# Nanobody mutations against a Spirochaetota chorismate mutase

Target, chorismate mutase: MMVYAVRGAIQIGSNTREAVTDSATELIKRILKINHLTENSIISIVFSVTKDITAYNPAAAIRLNGFDKVPLFCVQEAYMEAQMPLIIRVLITYNSKENINPVPVYLNGAEKLRPDLFR

Starting nanobody (VHH), numbered sequentially along the chain: QVQLVESGGGLVQAGGSLRLSCAASGFISDDARMRWYRQAPGKEREWVAAIWRDDGSAYYADSVKGRFTISRDNAKNTVYLQMNSLKPEDTAVYYCNVREYGGYGGYDAYWGQGTQVTVSA

No design here was made or assayed; all structures and binding effects are predictions.

## Round 1: S57D + Y101H

S57D + Y101H was disfavored by the calculation, and no reliable pose emerged. Binder S57 (CDR2) had grazed target R30, while Y101 (CDR3) had rested against target V103 and P104. A smaller, more polar histidine may suit that nonpolar patch poorly, though the aspartate could also be responsible. The starting design remained the baseline.

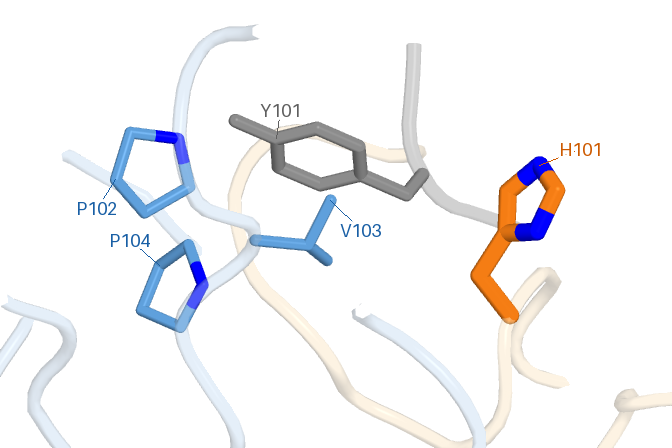
Y101H overlaid on the baseline pose near target P102, V103 and P104, with the old side chain gray, the new one orange and target residues blue. Here and below, any dashes link polar atoms that lie close in one sampled model; the text follows the consensus of the predictions, so the two can differ.

## Round 2: G102K + A109R

The CDR3 pair G102K + A109R was computed to be favorable and became the baseline. Position 102 made no lasting contact as glycine or lysine. A109 had only brushed target R119, whereas the longer arginine lay against it and hydrogen-bonded to its backbone, a plausible source of the gain. Elsewhere, binder D31 and R99 gained salt bridges to target K33 and E111, respectively, while binder D108 lost its bridge to R119.

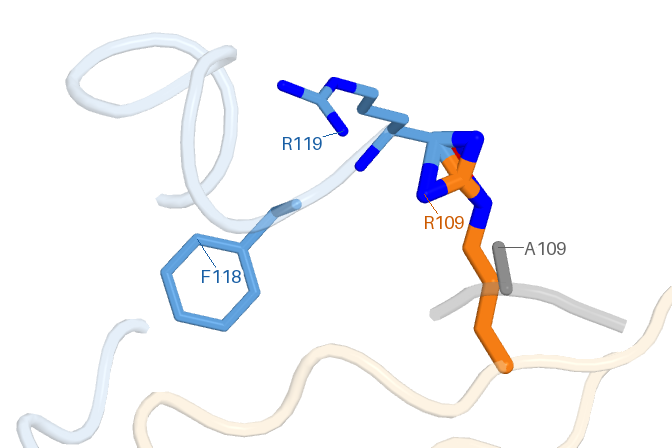
A109R beside target F118 and R119.

## Round 3: E100Q + Y104P

The calculation strongly favored E100Q + Y104P, and both were carried forward. Neither new CDR3 residue held a steady contact, and Y104's packing against target N101 disappeared. Proline may have stiffened the loop, and glutamine removed a charge, but their effects were not separated. Binder K65 gained salt bridges to target E18 and D22, and binder D55 exchanged target K29 for K33, which binder D31 released.

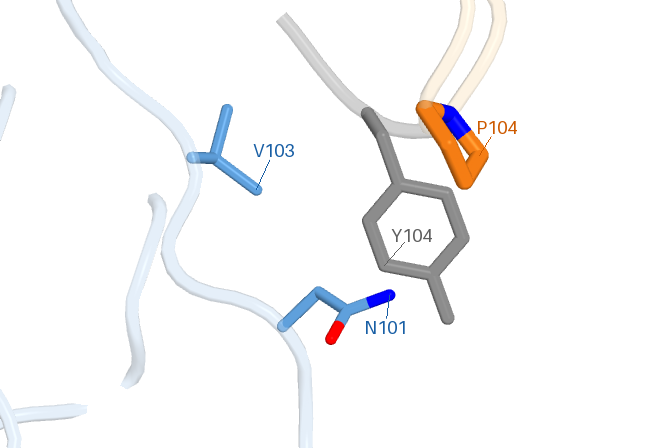
Y104P with target N101 and V103.

## Round 4: Y101F + G103V

Y101F + G103V was computed to be highly unfavorable and was dropped. In the baseline CDR3, Y101 leaned on target V103, and G103 had no stable partner. The mutations removed a hydroxyl and restricted a flexible backbone position, but with no dependable pose, the contacts did not explain the result.

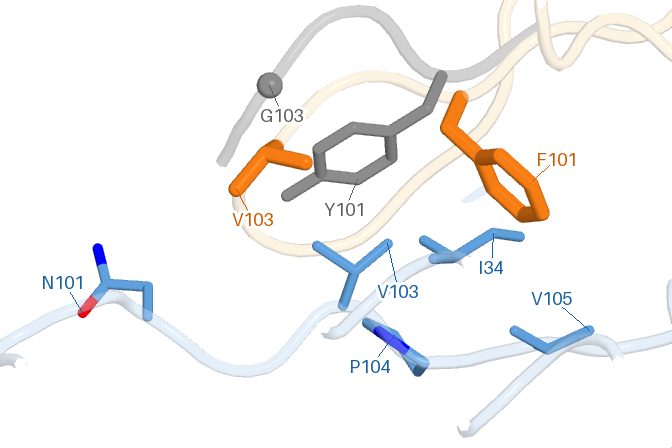
Y101F + G103V overlaid on the baseline pose near target I34, V103, P104 and V105.

## Round 5: Y59R + Y107F

Y59R + Y107F was strongly disfavored by the calculation, leaving the baseline unchanged and the pose uncertain. Binder Y59 (CDR2) had packed against target E26. Binder Y107 (CDR3) had hydrogen-bonded to the backbone of target P104, packed against F118 and paired its main chain with L117 and R119. Phenylalanine lacks the hydroxyl for the P104 bond, a possible cost, and arginine at 59 also gave up an aromatic surface.

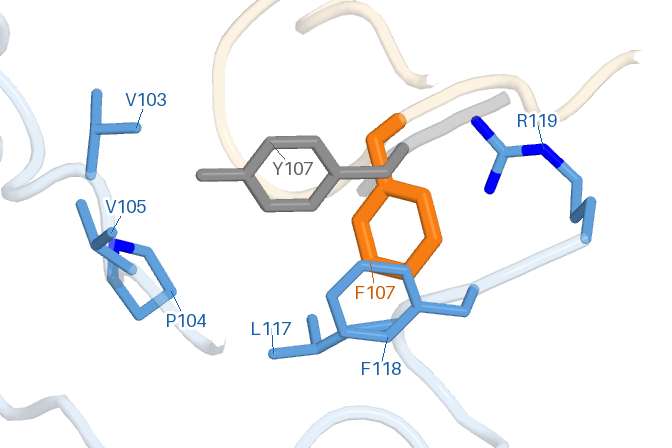
Y107F overlaid on the baseline pose among target P104, L117, F118 and R119.

## Round 6: P104R + D108N

The calculation heavily disfavored P104R + D108N, and neither was kept. No reliable complex was obtained. Binder P104 had no steady contact, but D108 formed a salt bridge with target R119 in this baseline. Neutralizing that aspartate, releasing the proline's constraint or adding positive charge near the target's basic end could each have contributed.

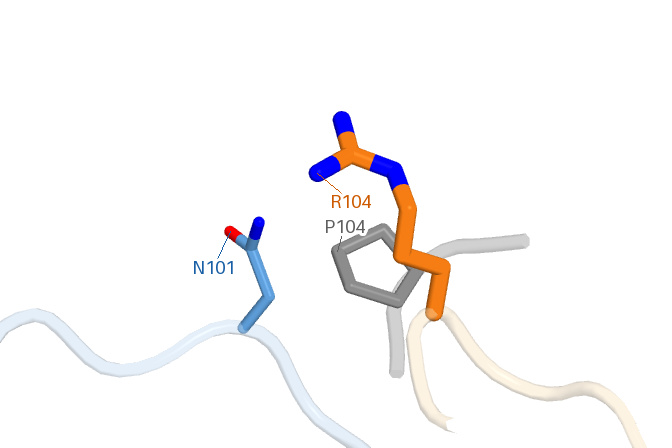
P104R near target N101.

## Round 7: R33Y + R53S

R33Y + R53S was also computed to be very unfavorable and was discarded without a trustworthy pose. Binder R33 (CDR1) had formed a salt bridge with target E26, lain against L107 and hydrogen-bonded to N108. Tyrosine cannot supply the charge, which may explain the loss. Binder R53 (CDR2) had no persistent target contact, though an indirect role remained possible.

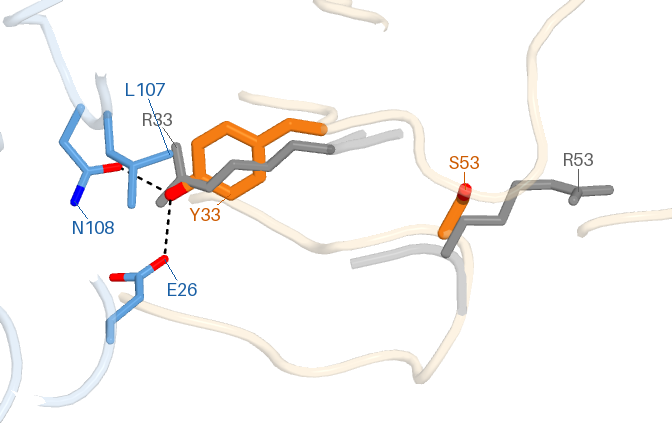
R33Y + R53S with target E26, L107 and N108.

## Round 8: Y59F + Y107W

Y59F + Y107W was strongly disfavored by the calculation, so the baseline stood. Binder F59 still packed against target E26. W107 kept contacts with target P104, L117 and F118 and added packing against I34 and V103, but lost the main-chain bond to R119. Binder K65 lost its salt bridges to target E18 and D22, as did binder R109 to E111. The bulkier ring may have unsettled these polar interactions, although Y59F was not ruled out.

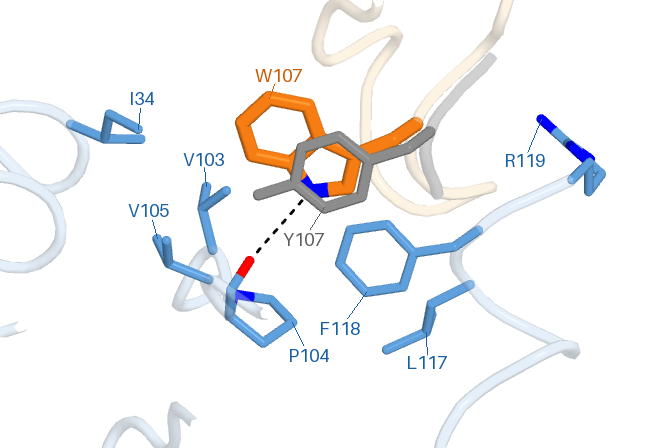
Y107W among target I34, V103, P104, L117, F118 and R119.

## Round 9: Y107F + D108G

For Y107F + D108G, the computed effect was highly unfavorable, and both were rejected. The pose could not be assigned confidently. These adjacent CDR3 mutations removed the hydroxyl available to target P104 and the carboxylate paired with target R119, probably weakening the modelled hold on the target's C-terminal region.

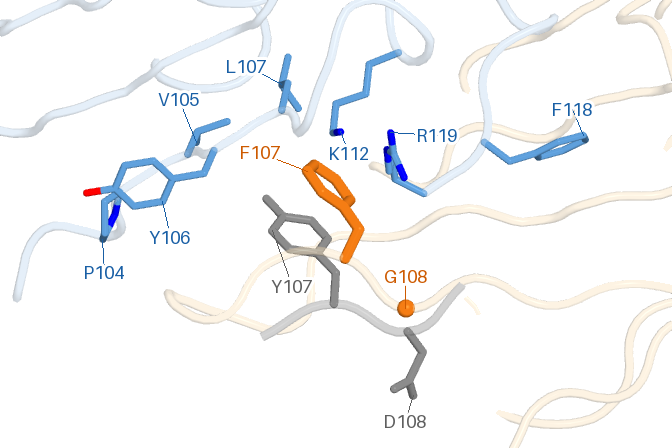
Y107F + D108G with target P104, F118 and R119.

## Round 10: R35S + Y101F

R35S + Y101F was favored by the calculation and became the baseline. Binder F101 preserved the packing against target V103, so the hydroxyl appeared dispensable. S35 (CDR1) gave up a salt bridge to target E111, perhaps affordably because binder R99 and R109 also served that glutamate. In the framework, W47 gained packing against target N108, and D62 a hydrogen bond to target T16. Y101F alone was thus an unlikely explanation for round 4.

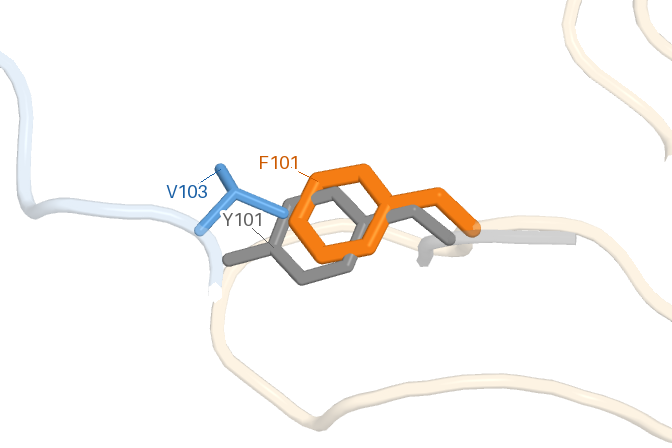
Y101F beside target V103.

## Round 11: A32S + R53S

The calculation disfavored A32S + R53S, and the baseline was retained. Neither position, in CDR1 and CDR2 respectively, engaged the target steadily before or after, suggesting an indirect effect. Binder S57 and F101 gained contacts, but binder W52 lost its packing against target L107, D55 its salt bridge to target K33, and Y107 its main-chain bond to target L117.

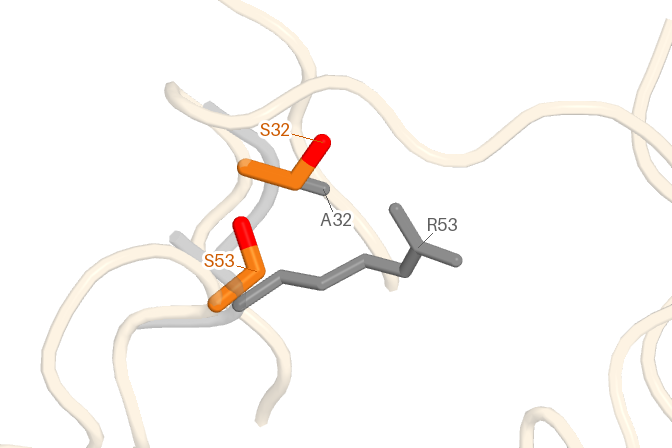
A32S + R53S, with no target residue near enough to draw.

## Round 12: G103V + Y107T

G103V + Y107T was computed to be strongly unfavorable and was not adopted. No convincing pose remained. Binder G103 had made no lasting contact, whereas Y107 had reached both target P104 and F118. Threonine retains a hydroxyl but is probably too short to fill that role, making it the likelier cause.

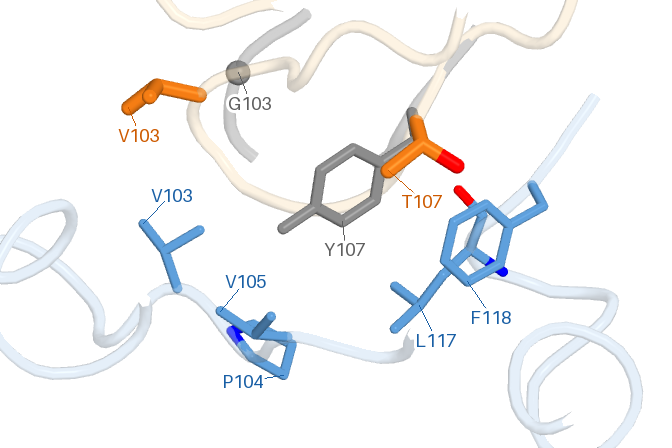
G103V + Y107T overlaid on the baseline pose near target V103, P104, L117 and F118.

## Round 13: R33Y + D55G

R33Y + D55G was heavily disfavored by the calculation and was set aside. Binder Y33 still touched target L107, but a hydrogen bond to E111 replaced the E26 salt bridge and N108 bond. G55 lost the salt bridges to target R30 and K33. The pose shifted, and binder D62 left target S14 and T16. Charge pairing along the target's E26–K33 helix probably helped set the binder's orientation.

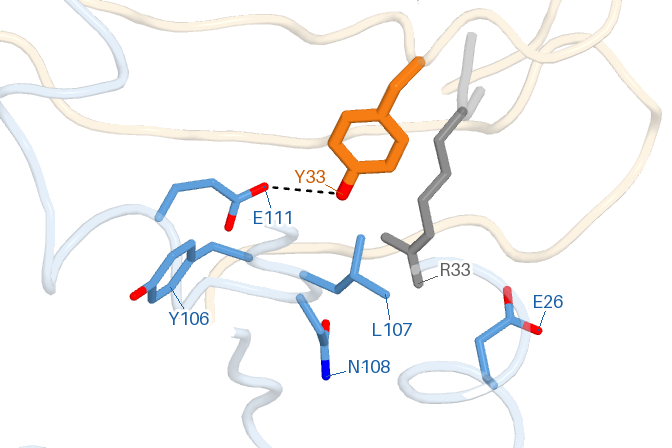
R33Y with target E26, L107, N108 and E111.

## Round 14: A32S + G103V

A32S + G103V was computed to be about neutral, and the baseline did not change. Neither position made steady contact before or after. Binder W52 and F101 gained packing against target I34, while D55 lost its bridge to target K33 and Y107 its bonds to target P104 and L117. This tolerance suggested that R53S accounted for round 11, and that G103V alone did not explain round 4.

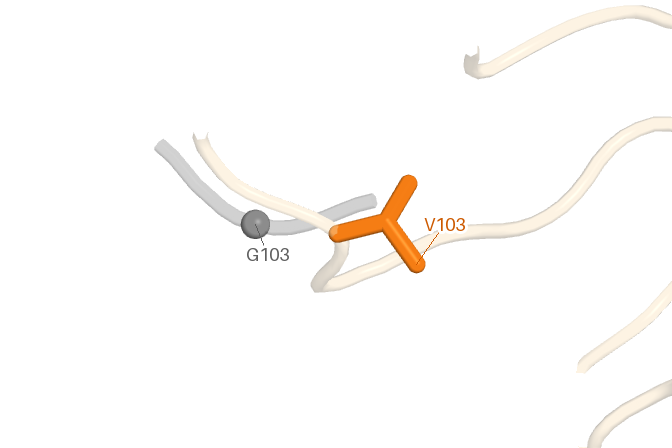
G103V, with no target residue within drawing range.

## Round 15: D55I + R109Y

The calculation strongly disfavored D55I + R109Y, which gave no reliable pose and was dropped. Binder D55 had paired with target R30 and K33. Binder R109 had formed a salt bridge with target E111, packed against F118 and bonded to the R119 backbone. Both replacements were uncharged, so lost charge complementarity at either site was a plausible cause.

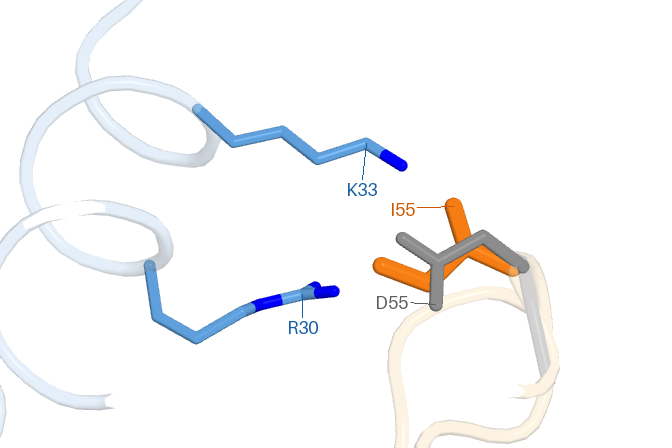
D55I overlaid on the baseline pose beside target R30 and K33.

## Round 16: W52S + R109K

W52S + R109K was computed to be very unfavorable, with an uncertain pose, and was not kept. Binder W52 (CDR2) had hydrogen-bonded to target E26 and packed against R30 and L107, a space serine could hardly fill. Lysine at 109 preserved the charge but lacked arginine's flat guanidinium group, which may have mattered near target E111 and F118.

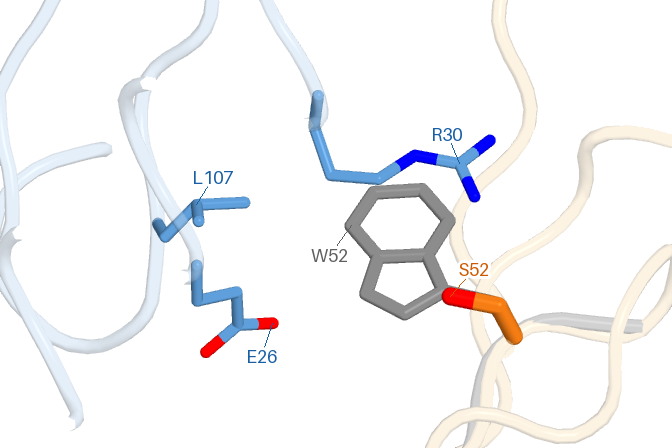
W52S overlaid on the baseline pose near target E26, R30 and L107.

## Final design and target preferences

The best design came from round 10 and carried R35S + E100Q + Y101F + G102K + Y104P + A109R. The calculation strongly favored it over the start and modelled its interface confidently.

Final sequence: QVQLVESGGGLVQAGGSLRLSCAASGFISDDARMSWYRQAPGKEREWVAAIWRDDGSAYYADSVKGRFTISRDNAKNTVYLQMNSLKPEDTAVYYCNVRQFKGPGGYDRYWGQGTQVTVSA

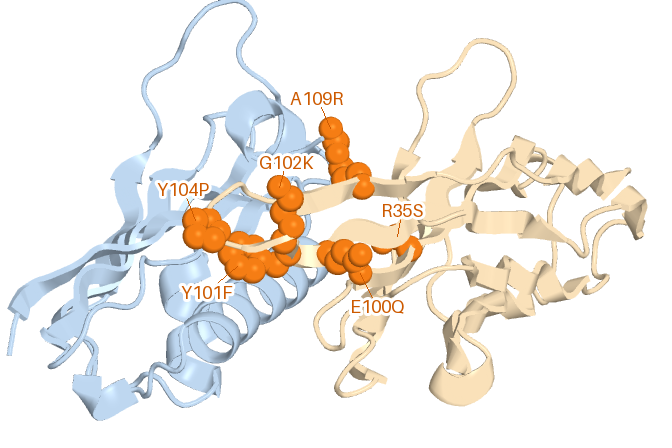
The final complex, with the target pale blue, the binder pale orange and side chains that differ from the start as orange spheres.

Because mutations came in pairs, preferences at single positions remained inferences. Along the target's E26–K33 helix, the predictions favored matched charges and aromatic packing: binder R33 opposite E26, D54 and D55 opposite R30 and K33, and W52 and Y59 against the helix. Framework K65 added a positive partner for target E18 and D22.

At the target's C-terminal region, they favored binder tyrosine at 107 to span target P104 and F118, aspartate at 108 for R119, and arginines at 99 and 109 for E111. Phenylalanine at binder 101 suited target V103, and proline at 104 and serine at 35 needed no direct contact.

The predictions argued against neutralizing binder R33, D55, D108 or R109, shrinking W52, or replacing Y59 or the noncontacting R53. Every variant that replaced Y107, whether with phenylalanine, tryptophan or threonine, was strongly disfavored, even when it added packing.